# Editing a minibinder against a putative phage-associated protein

A tryptophan on one of the target's helices is the landmark of this site, offering both a broad ring to lean on and backbone to hydrogen-bond with. The target is a putative phage-associated protein from Bacillota, and the binder is a 65-residue helical miniprotein.

Target: MYKAKEIARWFLIRNYAEEQQDSEIEEMTNLKIQKLLYYAQGVHLAIEDYPLFSDNIVAWKHGPVVVDVYYEYKENGGNGIKYIPEPYDEGIYKKLVEDKENIDMLEFVYKEFGQYTAWKLRNMTHNEKPWKETEQGQIINNELIKEFFRNEIVEV

Starting binder: VTKEEYKGLTLEERVAAMDAEPRPWAEQLEREREADEGGDPRLARRRRRGRALADQSKIKARNRP

Predicted starting complex, target first:
Amino acid sequence: MYKAKEIARWFLIRNYAEEQQDSEIEEMTNLKIQKLLYYAQGVHLAIEDYPLFSDNIVAWKHGPVVVDVYYEYKENGGNGIKYIPEPYDEGIYKKLVEDKENIDMLEFVYKEFGQYTAWKLRNMTHNEKPWKETEQGQIINNELIKEFFRNEIVEV
Amino acid sequence: VTKEEYKGLTLEERVAAMDAEPRPWAEQLEREREADEGGDPRLARRRRRGRALADQSKIKARNRP
Repeated sequence: MYKAKEIARWFLIRNYAEEQQDSEIEEMTNLKIQKLLYYAQGVHLAIEDYPLFSDNIVAWKHGPVVVDVYYEYKENGGNGIKYIPEPYDEGIYKKLVEDKENIDMLEFVYKEFGQYTAWKLRNMTHNEKPWKETEQGQIINNELIKEFFRNEIVEV
Repeated sequence: VTKEEYKGLTLEERVAAMDAEPRPWAEQLEREREADEGGDPRLARRRRRGRALADQSKIKARNRP
């Protein structure tokens, strides 16, 4: 089981790799990472029946949020995160890439949901049961996320 | 709460450290909404399409209601 910061770092690295290959690819943002983390957790819960990461997802005004990750990137505001490669990133990326069960799932999430803007993803979460049925500031129940994703988001 | 103050919180306090009105996020959302006024989120997709991967066949997204 991962920490959400590790998965967030993977999305940053993955997006950075695309940025280097295609100048049209925008930098990752804090808000977009939050939505990708939510969809990664939901897809993993639906497929594997247990969480991808141990962190709680909390219902905020602009959708599901992992609070630790929010504060990790708070200094970026609503702007692109300047990714600077670090030695420990190779360890995180290697661990995830060599985890075939999870790397296939993470690539699916990145491709399927990463194609949308943070605005579009936020609006999608506002129409989904997990966020809608959770009071603002409260933890979104993982069982509610799992059930919703199995019924509405992915085929298992 | 700043990033440094947040680091001093307990796990339970961190879950409750909601930023109810993150102004930078409201600004990002407005900017992105305006960029989508052409009405086609597929324009954002075009920037990513050059990265097609073969492994997506194992998992299928459902159509949304």

That tryptophan is the target's Trp119. All structures and binding effects here are computed, not measured. Each variant is compared with its parent, the best design so far.

## A17W/L29K

The predicted verdict on A17W/L29K is an impaired binder. In the parent, Ala17's backbone hydrogen-bonds to target Tyr71, and Leu29 nestles among target Leu31, His62, Trp119 and Arg122. The variant cannot be placed reliably. Lysine may dislike that greasy patch beside an arginine, but the bulky tryptophan could also be responsible. The parent stays.

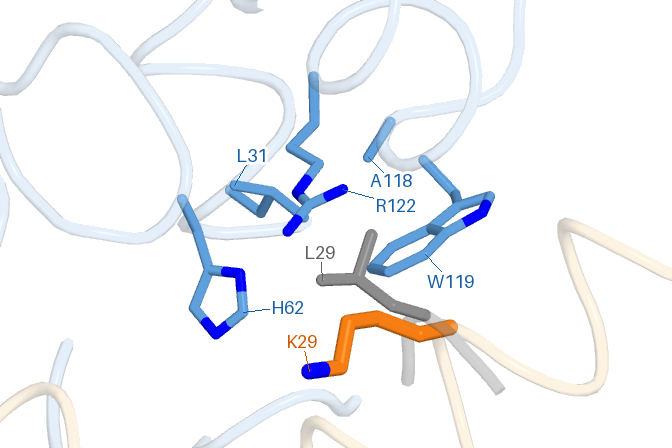
L29K near target Leu31, His62, Trp119 and Arg122, with the old side chain gray, the new one orange and target residues blue. Throughout, dashed lines are the polar contacts of just the one model drawn; some don't hold up in repeat predictions, and the text doesn't count them.

## A52T

Compared with the parent, A52T shows no change in predicted affinity. Binder Ala52, in helix 4, has no steady partner, and threonine only grazes target Lys111. The position looks peripheral, and the edit is dropped.

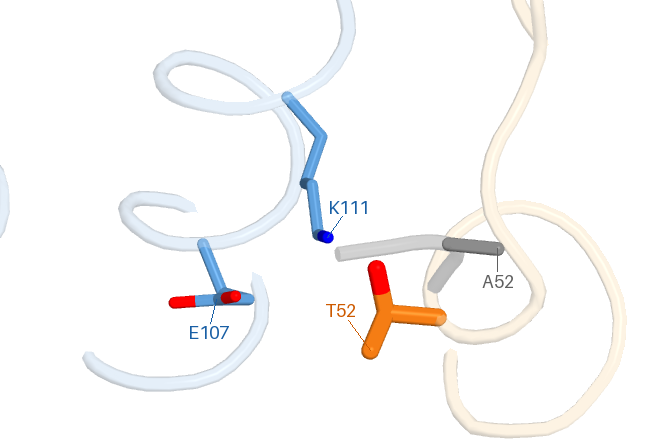
A52T near target Glu107 and Lys111, with the old binder overlaid on the new pose.

## E32W

With E32W, the modelled complex is weaker. Binder Glu32, in helix 3, hydrogen-bonds to the backbone of target Ala118 and Trp119, while the variant yields no trustworthy pose. An indole may be too large so close to the target's main chain. Glu32 stays.

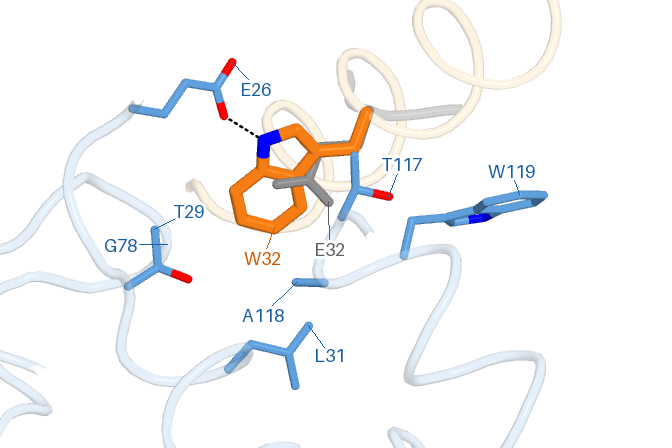
E32W near target Thr117, Ala118 and Trp119.

## A26K/Q56L

A26K/Q56L leaves predicted affinity about the same. Binder position 26 gives up a glancing touch on target His62, while Leu56 finds target Phe108 and Val154, where glutamine had no stable contact. The pose shifts, with gains at binder Leu11 and Arg14 and losses at Tyr6 and Trp25 that may cancel. Neither edit is kept.

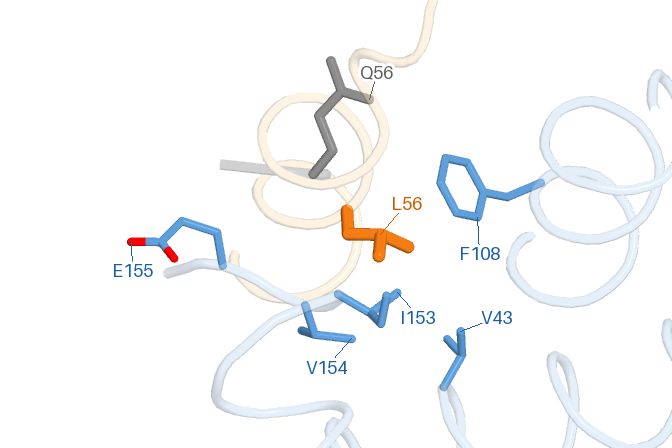
Q56L near target Phe108 and Val154, with the old binder overlaid on the new pose.

## R23D

R23D comes out as a greatly improved binder in the prediction. Arg23, in the binder loop before helix 3, has no consistent partner, whereas aspartate rests against target His62 and hydrogen-bonds to it. A short acid plausibly suits this spot, next to target Lys61, better than a long cation.

The pose also moves. Binder Pro24 gains a backbone hydrogen bond with target Gly78, Glu37 meets target Trp119, and Arg45 pairs with target Glu24, though a few other contacts go. This becomes the parent.

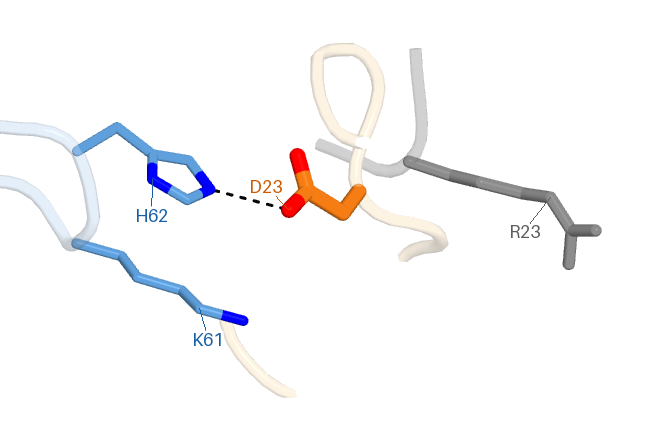
R23D beside target Lys61 and His62.

## I59F/R62K

Against the parent, I59F/R62K shows a gain in predicted affinity. In the binder's tail, Phe59 keeps isoleucine's contacts with target Ile47, Met105 and Phe108, trading Val154 for Asp104. Binder Lys62 holds the same target stretch as arginine, with one hydrogen bond moving from the backbone of Val154 to that of Asn151. Binder Lys58 also gains a salt bridge to target Glu101. The phenyl ring may fill the hydrophobic patch better, but the edits are not separated. Both carry forward.

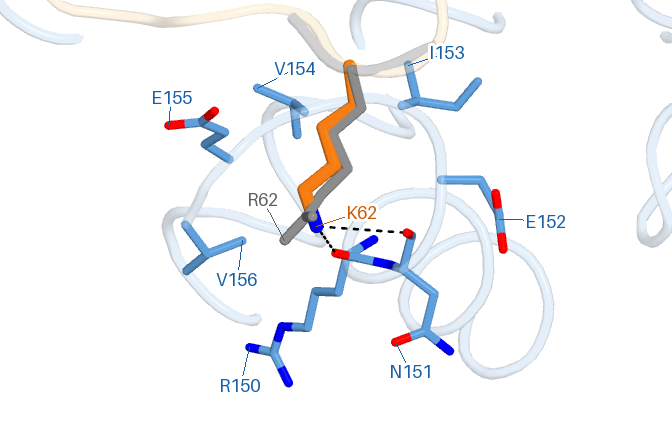
R62K along target residues Arg150 to Val156.

## R46P/F59W

When R46P/F59W is introduced, the predicted complex is far weaker. Binder Arg46 forms a salt bridge with target Glu18 and hydrogen bonds with Asn15 and Tyr110. Proline merely brushes target Gln115 and Tyr116, and salt bridges from binder Arg45 and Arg49 vanish too. Trp59 still reaches the target's hydrophobic patch but loses Asp104. Proline probably distorts helix 4, although tryptophan may add to the damage. Both are discarded.

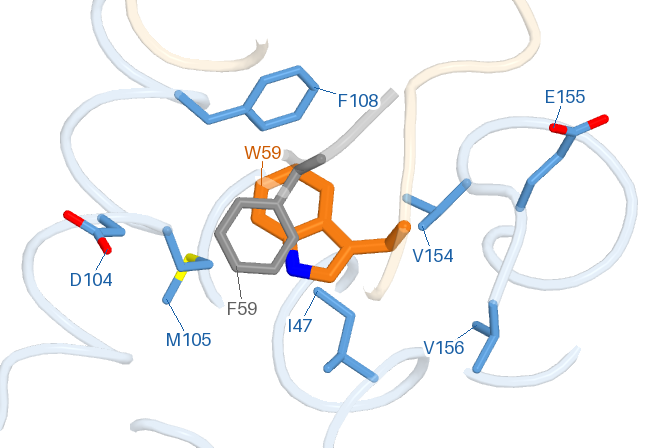
F59W among target Ile47, Asp104, Met105 and Phe108.

## Q28V/A54Y

Q28V/A54Y severely compromises predicted affinity. Binder Gln28 hydrogen-bonds to target Thr29 and touches Leu31 and Gly78, but valine keeps only Gly78. Binder Ala54 fits against target Phe108, Lys111 and Glu112, but tyrosine keeps only Phe108. A lost polar anchor and crowding under helix 4 are both reasonable explanations. The parent stands.

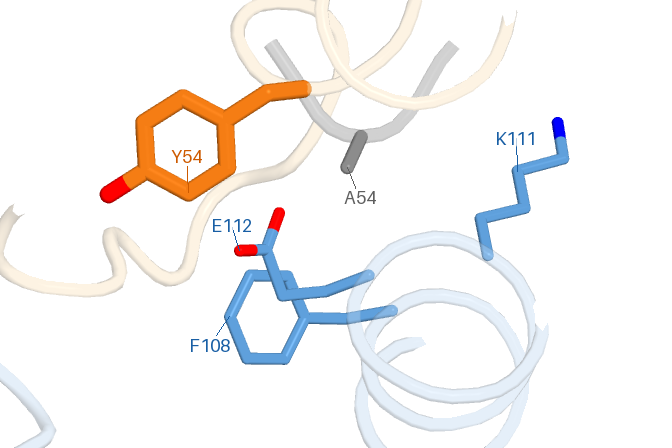
A54Y beside target Phe108, Lys111 and Glu112.

## L29Y/R33L

For L29Y/R33L, the computed verdict is a poorer binder. Both helix 3 positions still touch target Trp119, but Tyr29 loses leucine's contact with target Leu31. Tyrosine may fit less snugly, or the ring of Trp119 may prefer arginine's flat, charged group beside it. Neither edit is retained.

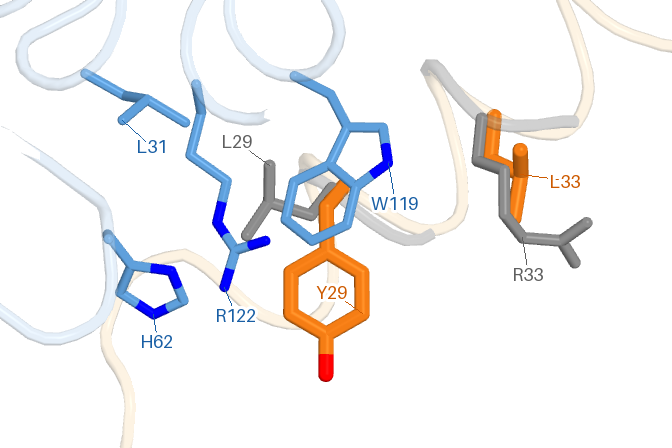
L29Y/R33L with target Leu31, His62, Trp119 and Arg122.

## E37L/L53D

Relative to the parent, E37L/L53D loses predicted affinity. Binder position 37 still leans on target Trp119, and Asp53 adds a salt bridge to target Lys111, which leucine only touched. The contacts do not explain the loss, and the pair is dropped.

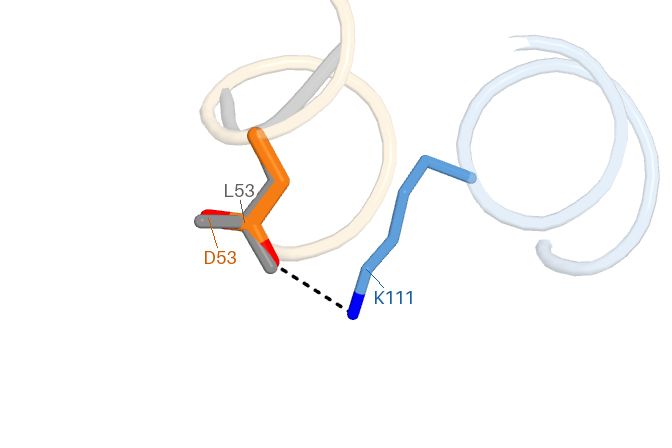
L53D beside target Lys111.

## L11Y/R49K

With L11Y/R49K, the modelled complex is about as tight as before. Binder position 11, in helix 2, moves from target Gly137 and Gln138 to Val58, Val67 and Ile139. Lys49 keeps arginine's salt bridge to target Asp22 and adds one to Glu18. These contacts bring no clear benefit, so the parent remains.

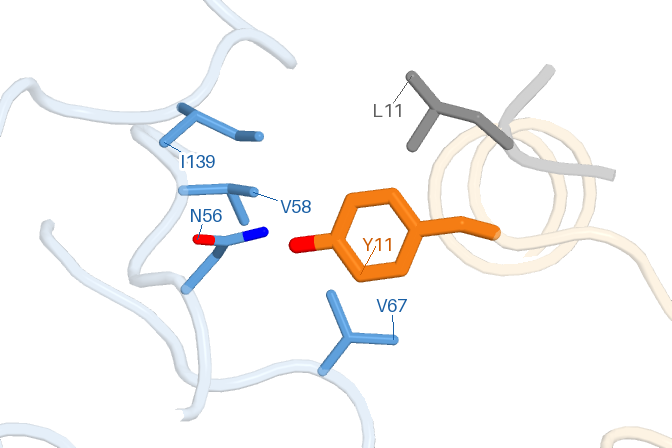
L11Y near target Val58, Val67 and Ile139, with the old binder overlaid on the new pose.

## E32I

E32I spares predicted affinity. Isoleucine gives up glutamate's hydrogen bonds to the target backbone, but lies against target Thr117 and Trp119 and removes a negative charge near target Glu26. This looks like an even trade, suggesting that E32W suffers from bulk more than from lost hydrogen bonds. The parent keeps Glu32.

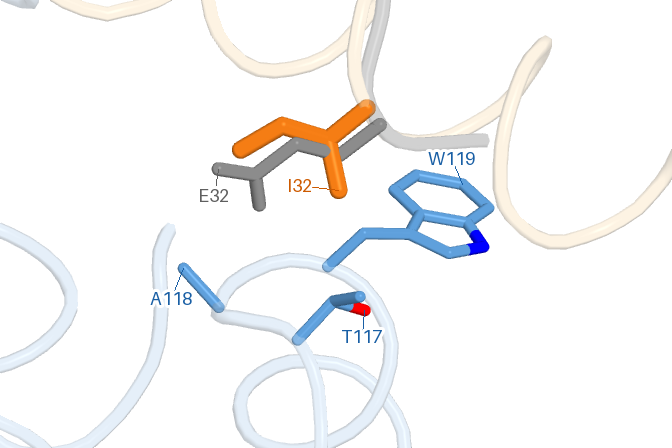
E32I beside target Thr117, Ala118 and Trp119.

## D23E/K58P

D23E/K58P is predicted to give an impaired binder. Glu23 still hydrogen-bonds to target His62 and gains a salt bridge to Lys61, but neither it nor binder Leu29 now packs against His62. Pro58 forfeits lysine's salt bridge to target Glu101. Either the longer acid or the proline could be costly, and neither is kept.

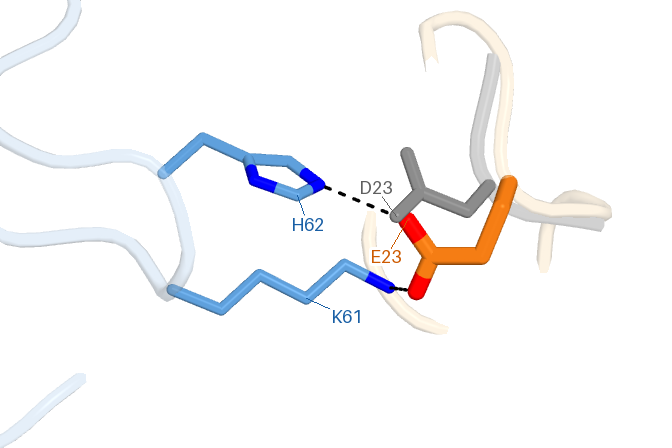
D23E beside target Lys61 and His62.

## Y6A/R49K

Compared with the parent, Y6A/R49K gains predicted affinity. Binder Tyr6, in helix 1, touches target Trp60, Val67 and Tyr71. Alanine keeps only Tyr71, which binder Arg14 now also rests against. Lys49 again bridges target Glu18 and Asp22. Since L11Y/R49K is neutral, relief of crowding at position 6 is a tempting explanation, but neither edit is tested alone. This becomes the parent.

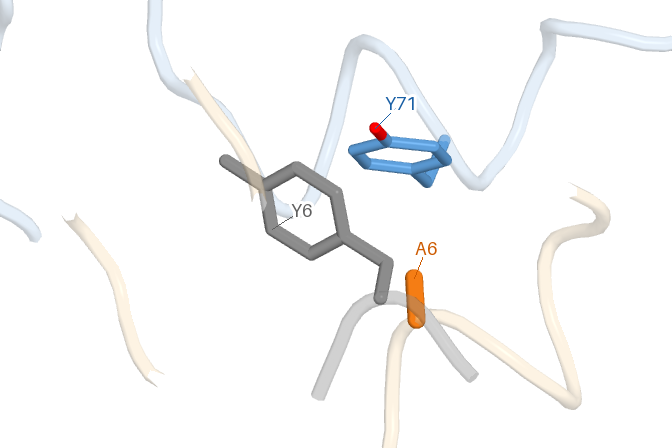
Y6A beside target Tyr71, with the old binder overlaid on the new pose.

## M18W

Introducing M18W weakens the modelled complex. Binder Met18, in helix 2, lies among target Trp60, Val67, Tyr70 and Tyr71. Tryptophan gains target Val65 but loses Val67 and Tyr71, and binder Asp19 loses its hydrogen bond to target Trp60. Flexible methionine probably follows this aromatic surface better than a rigid ring, and it stays.

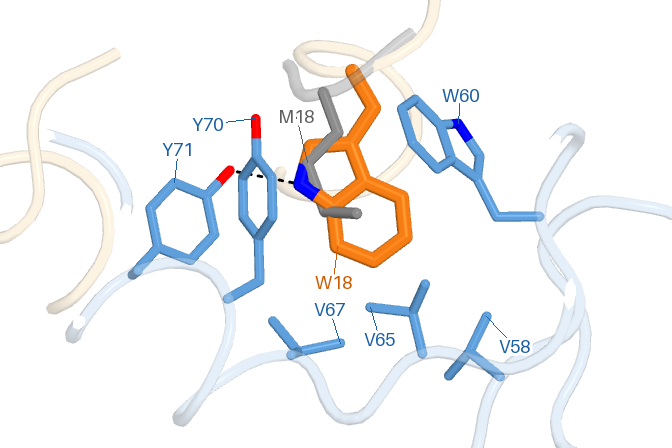
M18W among target Trp60, Val65, Val67, Tyr70 and Tyr71.

## T2Q/F59I

T2Q/F59I compromises predicted affinity. Gln2 loses threonine's faint contact with target Tyr71 and Lys74, and binder Val1 and Lys3 also let go of Tyr71. Ile59 swaps target Asp104 back for Val154. This fits a preference for phenylalanine, though the loosened N-terminus could also explain it. Both edits are dropped.

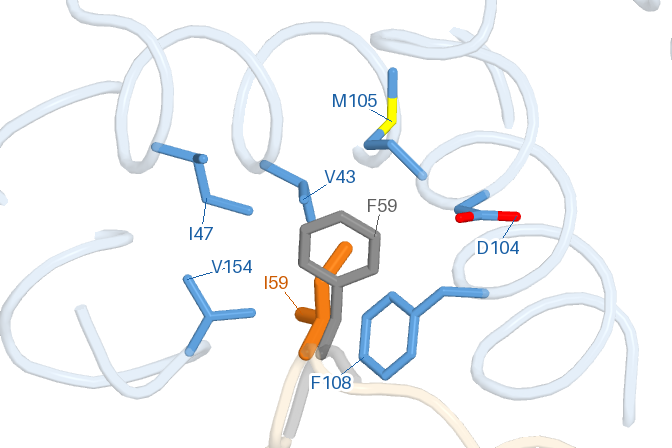
F59I among target Ile47, Met105, Phe108 and Val154.

## The resulting design

The best design carries Y6A/R23D/R49K/I59F/R62K and is predicted to bind far better than the start.

Final binder: VTKEEAKGLTLEERVAAMDAEPDPWAEQLEREREADEGGDPRLARRRRKGRALADQSKFKAKNRP

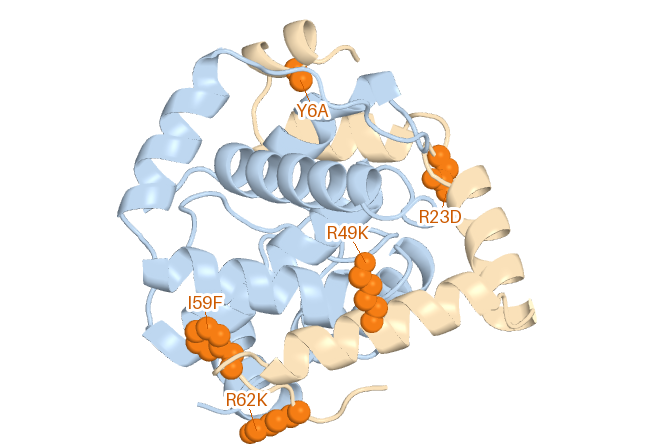
The whole final complex, with the target pale blue, the binder pale orange and side chains that differ from the start as orange spheres.

## What this target wants

The predictions most clearly favor aspartate at binder position 23, against target His62. They also favor Phe59, on the target's Ile47, Met105 and Phe108 patch, together with Lys62, and a small Ala6 together with Lys49, though these gains are seen only in pairs.

The modelled core uses flexible Met18 and aromatic Trp25 against target Trp60 and Tyr70, polar Gln28 at target Thr29, and aliphatic Leu29 between target Leu31 and Trp119. In helix 4, basic residues at 45, 46 and 49 meet target Glu18, Asp22 and Glu24. Binder position 32 accepts glutamate or isoleucine.

The predictions disfavor tryptophan at binder positions 18 and 32. Paired edits also caution against proline at 46 or 58, valine at 28, lysine or tyrosine at 29, and bulk at 54. An extra salt bridge is no guarantee of better predicted binding.